Editing a nanobody against a cupin domain

The surface covered by this nanobody lies near the start of the target chain, a cupin domain from Erysipelotrichales. Its strands offer a hydrophobic patch of isoleucine and tyrosine side chains. Charged residues accompany that patch, including aspartates on a short helix, a glutamate on a strand and a pair of neighboring lysines.

The target sequence: MEYYYLDDAIYVDKKDGTKVHYFIFDEFEIHYNSIAPHTSQQWHFHSKIEEVIMVTKGSLTCYWVEDDIRKKKVLKEKEIIRVQQSVHTFANQSDQEVEFTVFRFVPNGINKHELIKNDKEVVENIKRGCENLW

The starting nanobody: QVQLVESGGGLVQPGGSLRLSCAASGSISRFNRFGWYRQAPGEQRESVASMYKTGKIVYADSVKGRFTISRDNAKNTVALQMNSLKPEDTAVYYCHALTGDEEGYGEYWGQGTQVTVSS

Computed backbone of the complex, before any changes:
């Protein structure tokens, strides 16, 4: 069992106004980000990674391009966007700081639903003699 | 740029001990995380031990109780004490560090030092 606090992350205050806390593991990364009011990131895309974002506080405006047409979605708290291979940028168009969690990983094209769904084994005997250790 | 240089690898019998050292060209106090990875022939590089700027230490399950990571701020080095060595510990061991910069995080690797555990 490993425990991580925000102070364990690599903190970077980027010049574009994005503040990032990096939690870096071998097979995936979790970033906890905030963007200052009226601030936009640069346009970019990913060719190999997956990036999934969930807003935790405030509103995040997501822009992407499809067939040379600019698209827009305002993502609110608890809402999720998966960027895929889109050309995209994120902006805070509000008067308050926005906070969001980023999940980054490299997919291998294998369906893992059954493995993830079924990978649980119940352990019965922990109740005996262990209650004061938790 | 940061340069990391490992030393202390070699050949040892099962049950023996080795101490690896990693020297950094810059102050190790600026690293957010530093530690050791290893890679056996035909295998992926795996984390062995990590020390965070906060003082948190994480070990791979396979080395817990046998390996100890430490740092020496006066010598500007990071060490890995490896006790009760097993043939399965045979690998190239790499010093590794992470630090932040204005564009994201920086990752630095040493050239590696061979550890061979053989009867």
């Amino acid at each position: 069992m490993e425990y991580y606090y925000l102070d364990d992350a690599i903190y970077v205050d980027k010049k574009d106004g994005t503040k990032v806390h990096y939690f870096i593991f071998d097979e995936f990364e979790i970033h906890y980000n905030s963007i200052a009011p009226h601030t936009s990131q640069q346009w970019h895309f990913h060719s190999k990674i997956e990036e999934v974002i969930m807003v935790t506080k405030g509103s995040l405006t997501c822009y992407w391009v499809e067939d040379d047409i600019r698209k827009k979605k305002v993502l609110k708290e608890k809402e999720i966007i998966r960027v895929q291979q889109s050309v995209h940028t994120f902006a805070n168009q509000s008067d308050q700081e926005v906070e969001f969690t980023v999940f980054r990983f490299v997919p291998n094209g294998i369906n893992k639903h059954e493995l993830i769904k079924n990978d649980k084994e119940v352990v019965e005997n922990i109740k005996r003699g262990c209650e004061n250790l938790w | 740029q940061v340069q990391l240089v490992e030393s202390g690898g070699g050949l040892v019998q099962p049950g023996g001990s080795l101490r690896l050292s990693c020297a950094a060209s810059g102050s190790i106090s600026r690293f957010n995380r530093f530690g050791w990875y290893r890679q056996a022939p035909g295998e992926q590089r795996e984390s062995v031990a990590s020390m965070y700027k906060t003082g948190k230490i994480v070990y791979a399950d396979s080395v817990k109780g046998r390996f100890t990571i430490s740092r020496d701020n006066a010598k500007n080095t990071v060490a890995l004490q490896m006790n009760s060595l097993k043939p399965e510990d045979t690998a190239v061991y790499y010093c590794h560090a992470l630090t932040g910069d204005e564009e994201g995080y920086g990752e630095y690797w040493g050239q590696g030092t061979q550890v061979t555990v053989s009867s």

Residues are numbered sequentially along each chain, without an antibody numbering scheme. All the structures and outcomes here are computed predictions, and none has been checked at the bench.

At the outset, Leu98 and Tyr105 in the binder's third binding loop, CDR3, rest against target Ile10 and Ile24, while binder Glu102 pairs with target Lys15. In CDR1, Asn32 and Arg33 meet the same two isoleucines. The CDR2 residues Tyr52, Thr54 and Lys56 cover the area around target Tyr4 and Asp8, and framework Tyr37 hydrogen-bonds to target Asp26. Each step makes one edit to the best design so far, called the reference.

Under Asp101Glu, the interface with the target is predicted to become stronger. This CDR3 residue only grazes target Val12, both before and after. Glutamate keeps the negative charge and reaches one carbon farther, but its contacts do not explain the gain. The edit becomes part of the reference.

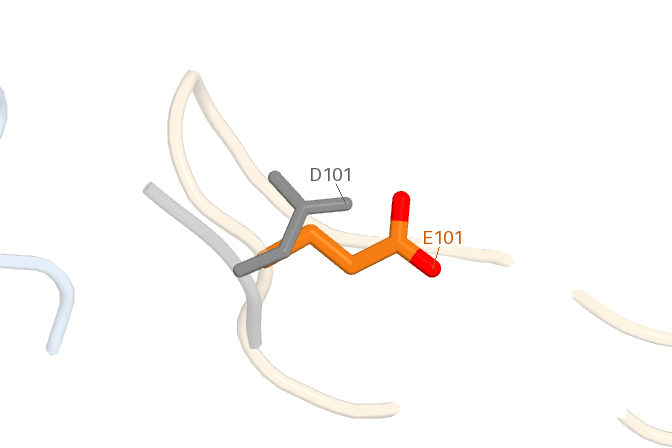
Asp101Glu, with the old side chain gray and the new one orange; target residues, blue in these close-ups, are too distant to appear here. In every panel, a dashed line is a polar contact in that particular model; the text counts only contacts that most of the models share.

Glu102Trp weakens predicted binding to the target. The CDR3 glutamate lies against target Lys15 and forms a salt bridge with it. Tryptophan still touches the lysine but has no charge to pair with it, which may account for the decline. A hydrogen bond that the reference now makes from binder Asn32 to the backbone of target Ala9 also disappears. Glu102 stays.

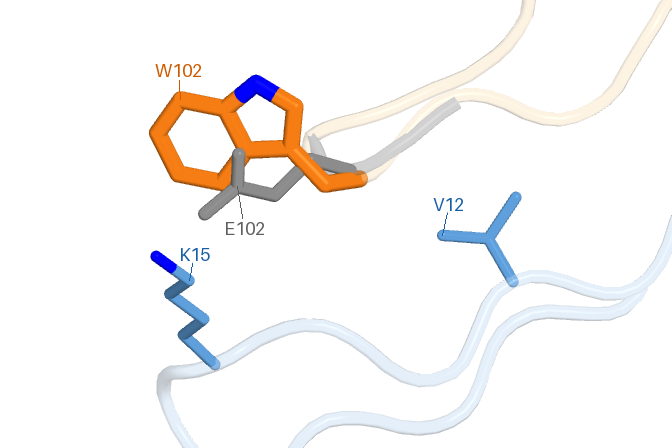
Glu102Trp beside target Val12 and Lys15.

Comparing Thr99Pro with the reference, the predicted advantage goes to the reference by a wide margin. Threonine makes only glancing contact with target Ile10, and with proline the binder cannot be placed on the target with confidence. Proline restricts the backbone and removes its amide hydrogen, so it may disturb the shape of CDR3 next to Leu98. The edit is dropped.

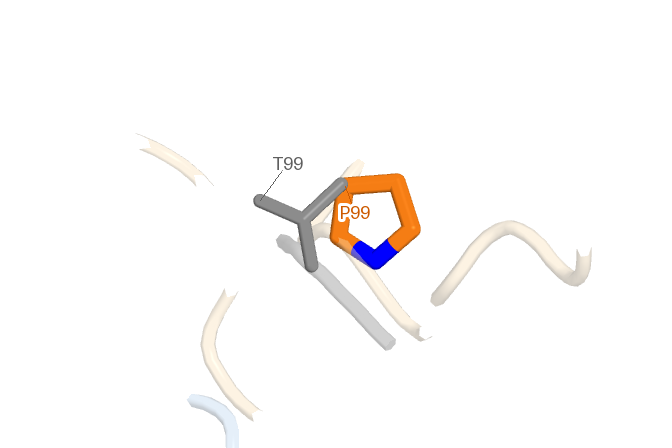
Thr99Pro, with no target residue near enough to show.

Built from the reference, the Glu103Trp variant is expected to be neither a stronger nor a weaker binder. The CDR3 glutamate skims target Lys14, Lys15 and Tyr22, whereas tryptophan settles against target Lys14, Lys15 and Asp16. Perhaps covering such charged residues with a large ring offers little hydrophobic reward. The reference keeps Glu103.

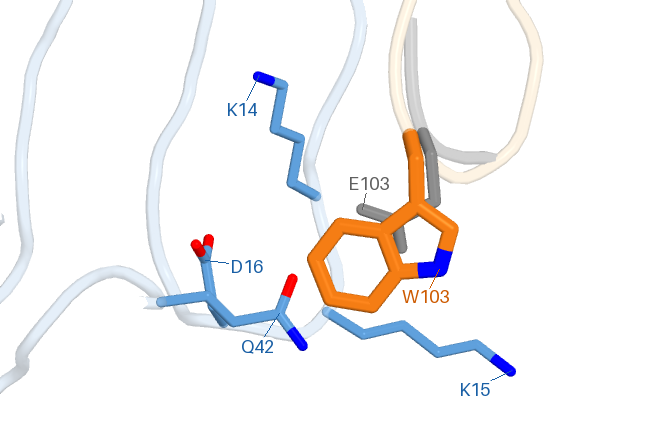
Glu103Trp with target Lys14, Lys15, Asp16 and Gln42.

The binder is changed by Asn32Arg, and what follows is a loss of predicted binding. In CDR1, asparagine touches target Ile10 and hydrogen-bonds to the backbone of target Ala9. Arginine does both and adds a bond to the backbone of target Asp7. However, binder Lys56 loses its salt bridge to target Asp8, and binder Tyr105 comes off target Ile10. Accommodating the longer side chain seems to cost more than the extra bond returns, and the edit is set aside.

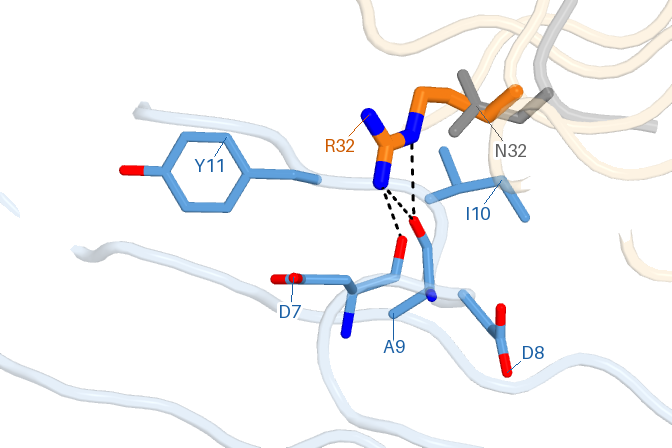
Asn32Arg along the target stretch from Asp7 to Tyr11.

With Asn32Phe, the modelled interface becomes weaker. The ring lies against target Ile10 and Tyr11 but cannot make the hydrogen bond to Ala9, and binder Lys56 no longer presses against target Asp8. Since arginine keeps that bond and also fares worse, bulk is a more plausible common cause than lost hydrogen bonding. Asn32 remains.

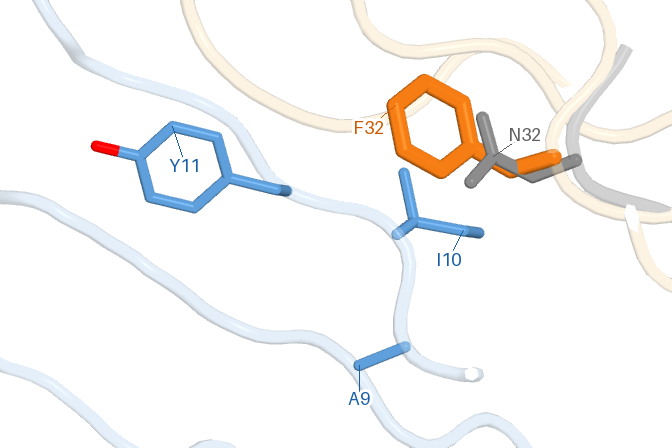
Asn32Phe next to target Ala9, Ile10 and Tyr11.

Gly100Ala strengthens computed binding to the target. Glycine brushes target Ile10 and Val12, and alanine adds only a light touch on Tyr11. The methyl group may help by limiting the flexibility of CDR3, though the contacts alone do not settle this. The gain comes even as binder Asn32 loses its bond to target Ala9 and binder Lys56 loses its packing against target Asp8, keeping the salt bridge. Neither lost contact therefore looks essential. The reference now carries Ala100 and Glu101.

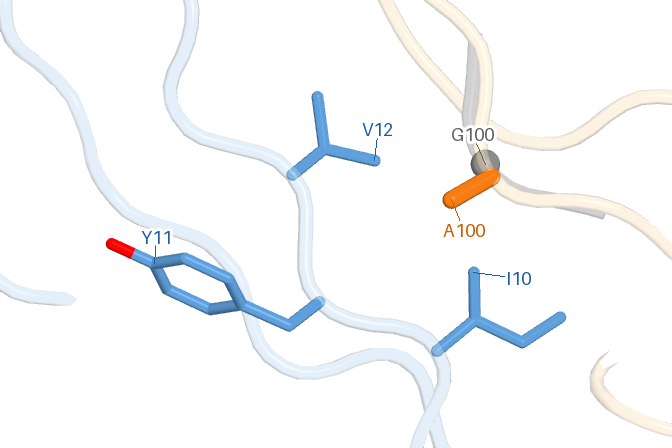
Gly100Ala opposite target Ile10, Tyr11 and Val12.

Between Lys56Trp and the new reference, predicted binding favors the reference. This CDR2 lysine hydrogen-bonds to the backbone of target Tyr3, leans on Tyr4 and forms the salt bridge with Asp8. Tryptophan lies against both target tyrosines but makes neither polar interaction. Aromatic contact appears to be a poor trade for a positive charge beside the acidic helix, and Lys56 is retained.

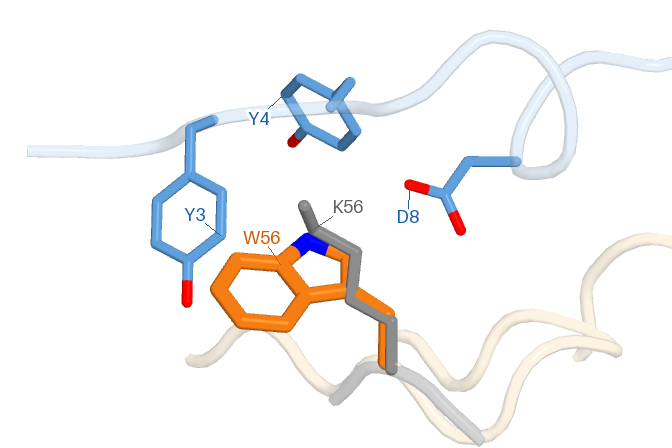
Lys56Trp with target Tyr3, Tyr4 and Asp8.

The Phe34Met variant, made from the reference, is predicted to bind about equally well. Neither side chain at this CDR1 position keeps up any contact with the target, and one hydrophobic residue seems able to stand in for the other. With no clear gain, Phe34 stays.

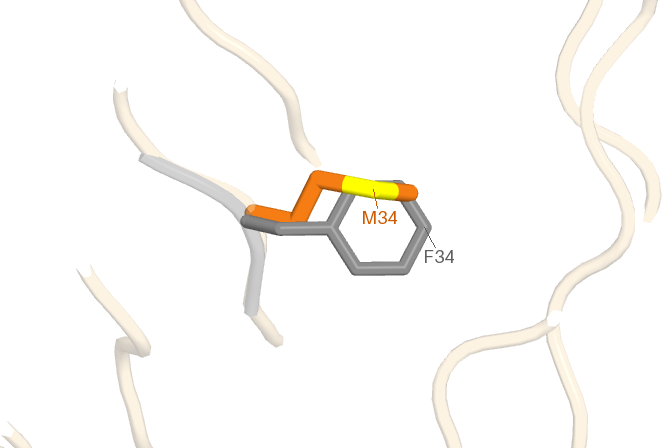
Phe34Met, with the target too far away to be drawn.

The edit Tyr105Leu brings a large impairment in predicted binding. Tyrosine sits against target Ile10, Tyr22, Ile24 and Glu29, and hydrogen-bonds to that glutamate. Leucine keeps the hydrophobic partners but loses Glu29 altogether. Other links go too: binder Tyr37 to target Asp26, binder Lys56 to target Asp8, and a hydrogen bond the reference now makes from binder Glu103 to the backbone of target Lys15. A new bond from the backbone of binder Ser47 to target Asp26 does not compensate. Tyrosine's reach and polar tip probably help seat the whole binder, and the edit is discarded.

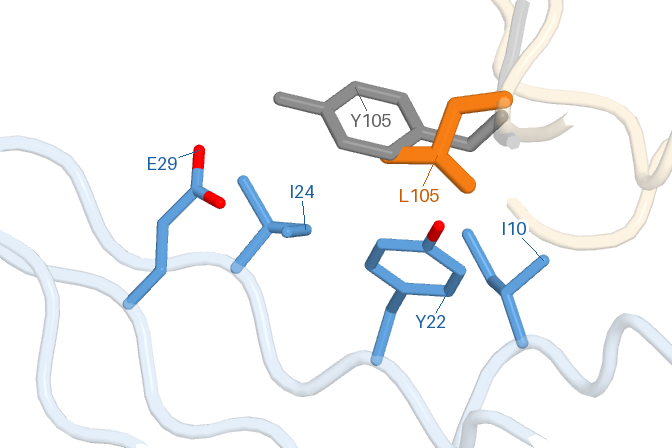
Tyr105Leu among target Ile10, Tyr22, Ile24 and Glu29.

Under Ile57Leu, the interface is expected to become neither stronger nor weaker. Neither isomer has a lasting target contact at this CDR2 position. The neighboring binder Lys56 regains its packing against target Asp8, with no evident benefit. The reference is unchanged.

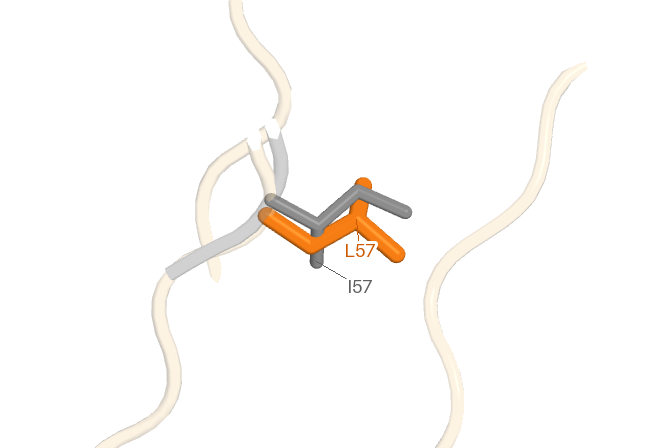
Ile57Leu, without any target residue in range.

Arg30Ser leaves predicted binding essentially unchanged. This CDR1 position does not consistently engage the target with either residue. That may be why losing a positive charge matters so little here, even against a surface rich in acidic residues. The edit is not carried forward.

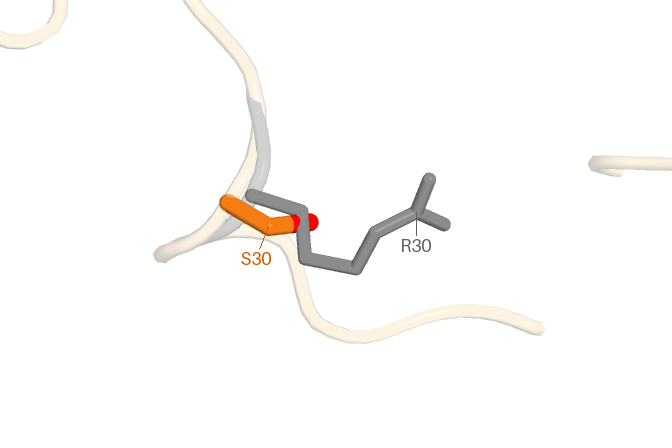
Arg30Ser, with no target residue close enough to appear.

Set against the reference, Tyr105Gly is at a large disadvantage in computed binding. Removing the side chain gives up its contacts with target Tyr22, Ile24 and Glu29, leaving a faint touch on Ile10. The backbone of binder Gly104 finds a hydrogen bond to target Tyr22, while binder Glu103 loses its bond to target Lys15. Together with the leucine result, this suggests that the site needs a side chain spanning the hydrophobic patch all the way to target Glu29. Tyr105 stays.

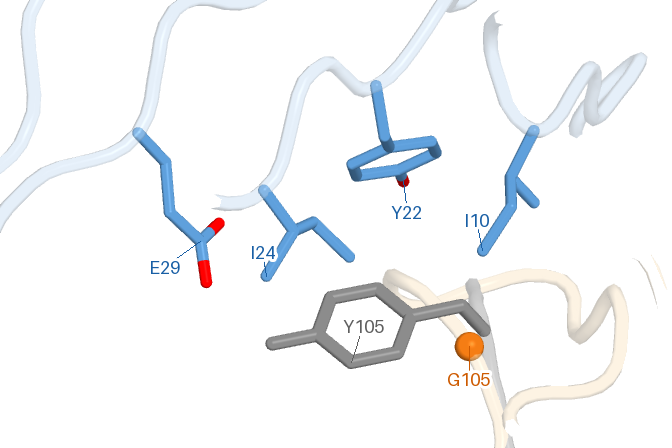
Tyr105Gly facing target Ile10, Tyr22, Ile24 and Glu29.

Derived from the reference, the Ile28Thr variant is modelled as a binder of much the same strength. A hydrophobic CDR1 side chain becomes smaller and more polar, but neither version holds a contact with the target, which fits the lack of effect. The reference keeps Ile28.

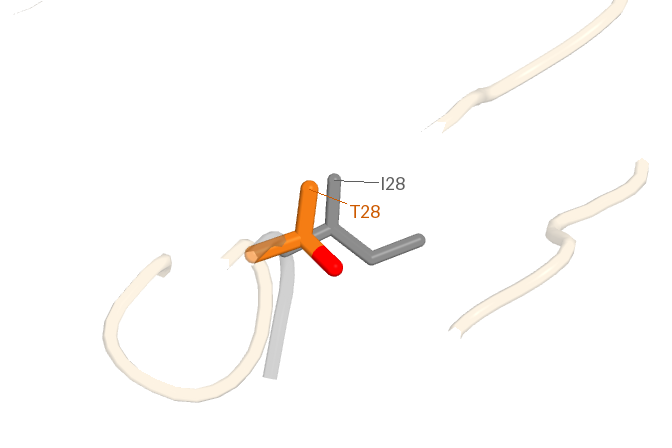
Ile28Thr, with no nearby target residue to draw.

The binder is altered by Val58Thr, with no net effect on predicted binding. In CDR2, valine rests on target Glu2, while the similarly shaped threonine only skims target Glu2 and Tyr4. This contact near the end of the target chain seems to contribute little, and Val58 is kept.

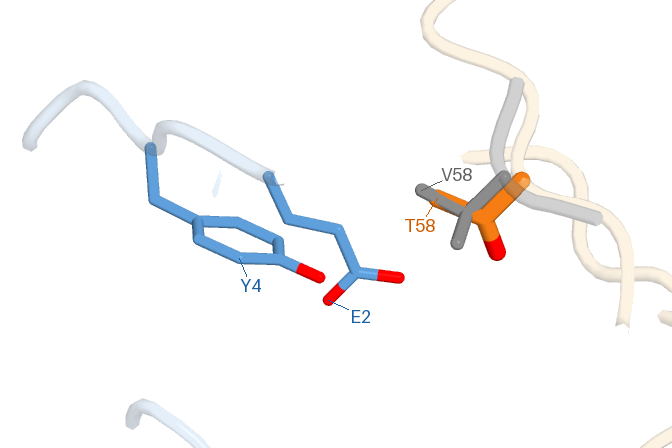
Val58Thr near target Glu2 and Tyr4.

The best design overall carries Asp101Glu and Gly100Ala. It is predicted to bind far better than the starting nanobody, and its interface is modelled with confidence.

Its sequence: QVQLVESGGGLVQPGGSLRLSCAASGSISRFNRFGWYRQAPGEQRESVASMYKTGKIVYADSVKGRFTISRDNAKNTVALQMNSLKPEDTAVYYCHALTAEEEGYGEYWGQGTQVTVSS

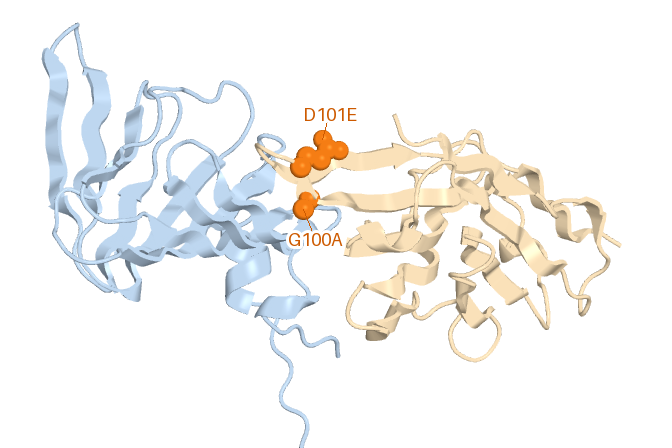
The final complex, with the target pale blue, the binder pale orange and the side chains from Gly100Ala and Asp101Glu as orange spheres.

Against this target, the predictions favor a binder that covers target Ile10 and Ile24 while satisfying the charged residues nearby. Binder Tyr105 is the clearest anchor, laying its ring on the patch and hydrogen-bonding to target Glu29. Binder position 56 favors lysine, positively charged opposite target Asp8. Position 102 favors glutamate over tryptophan beside target Lys15, although the final model shows contact there without the salt bridge. Binder Arg33, Tyr37, Tyr52, Thr54 and Leu98 also carry the modelled interface, but no edit tests their preferences.

Within the binder's CDR3, the predictions prefer alanine at 100 and glutamate at 101, modest changes at positions that hardly meet the target. They argue against proline at 99, bulky replacements for Asn32, tryptophan at 56 or 102, and shrinking Tyr105. Extra aromatic contact at 103 brings no predicted gain, and neither do the swaps tried at binder positions that stay clear of the target.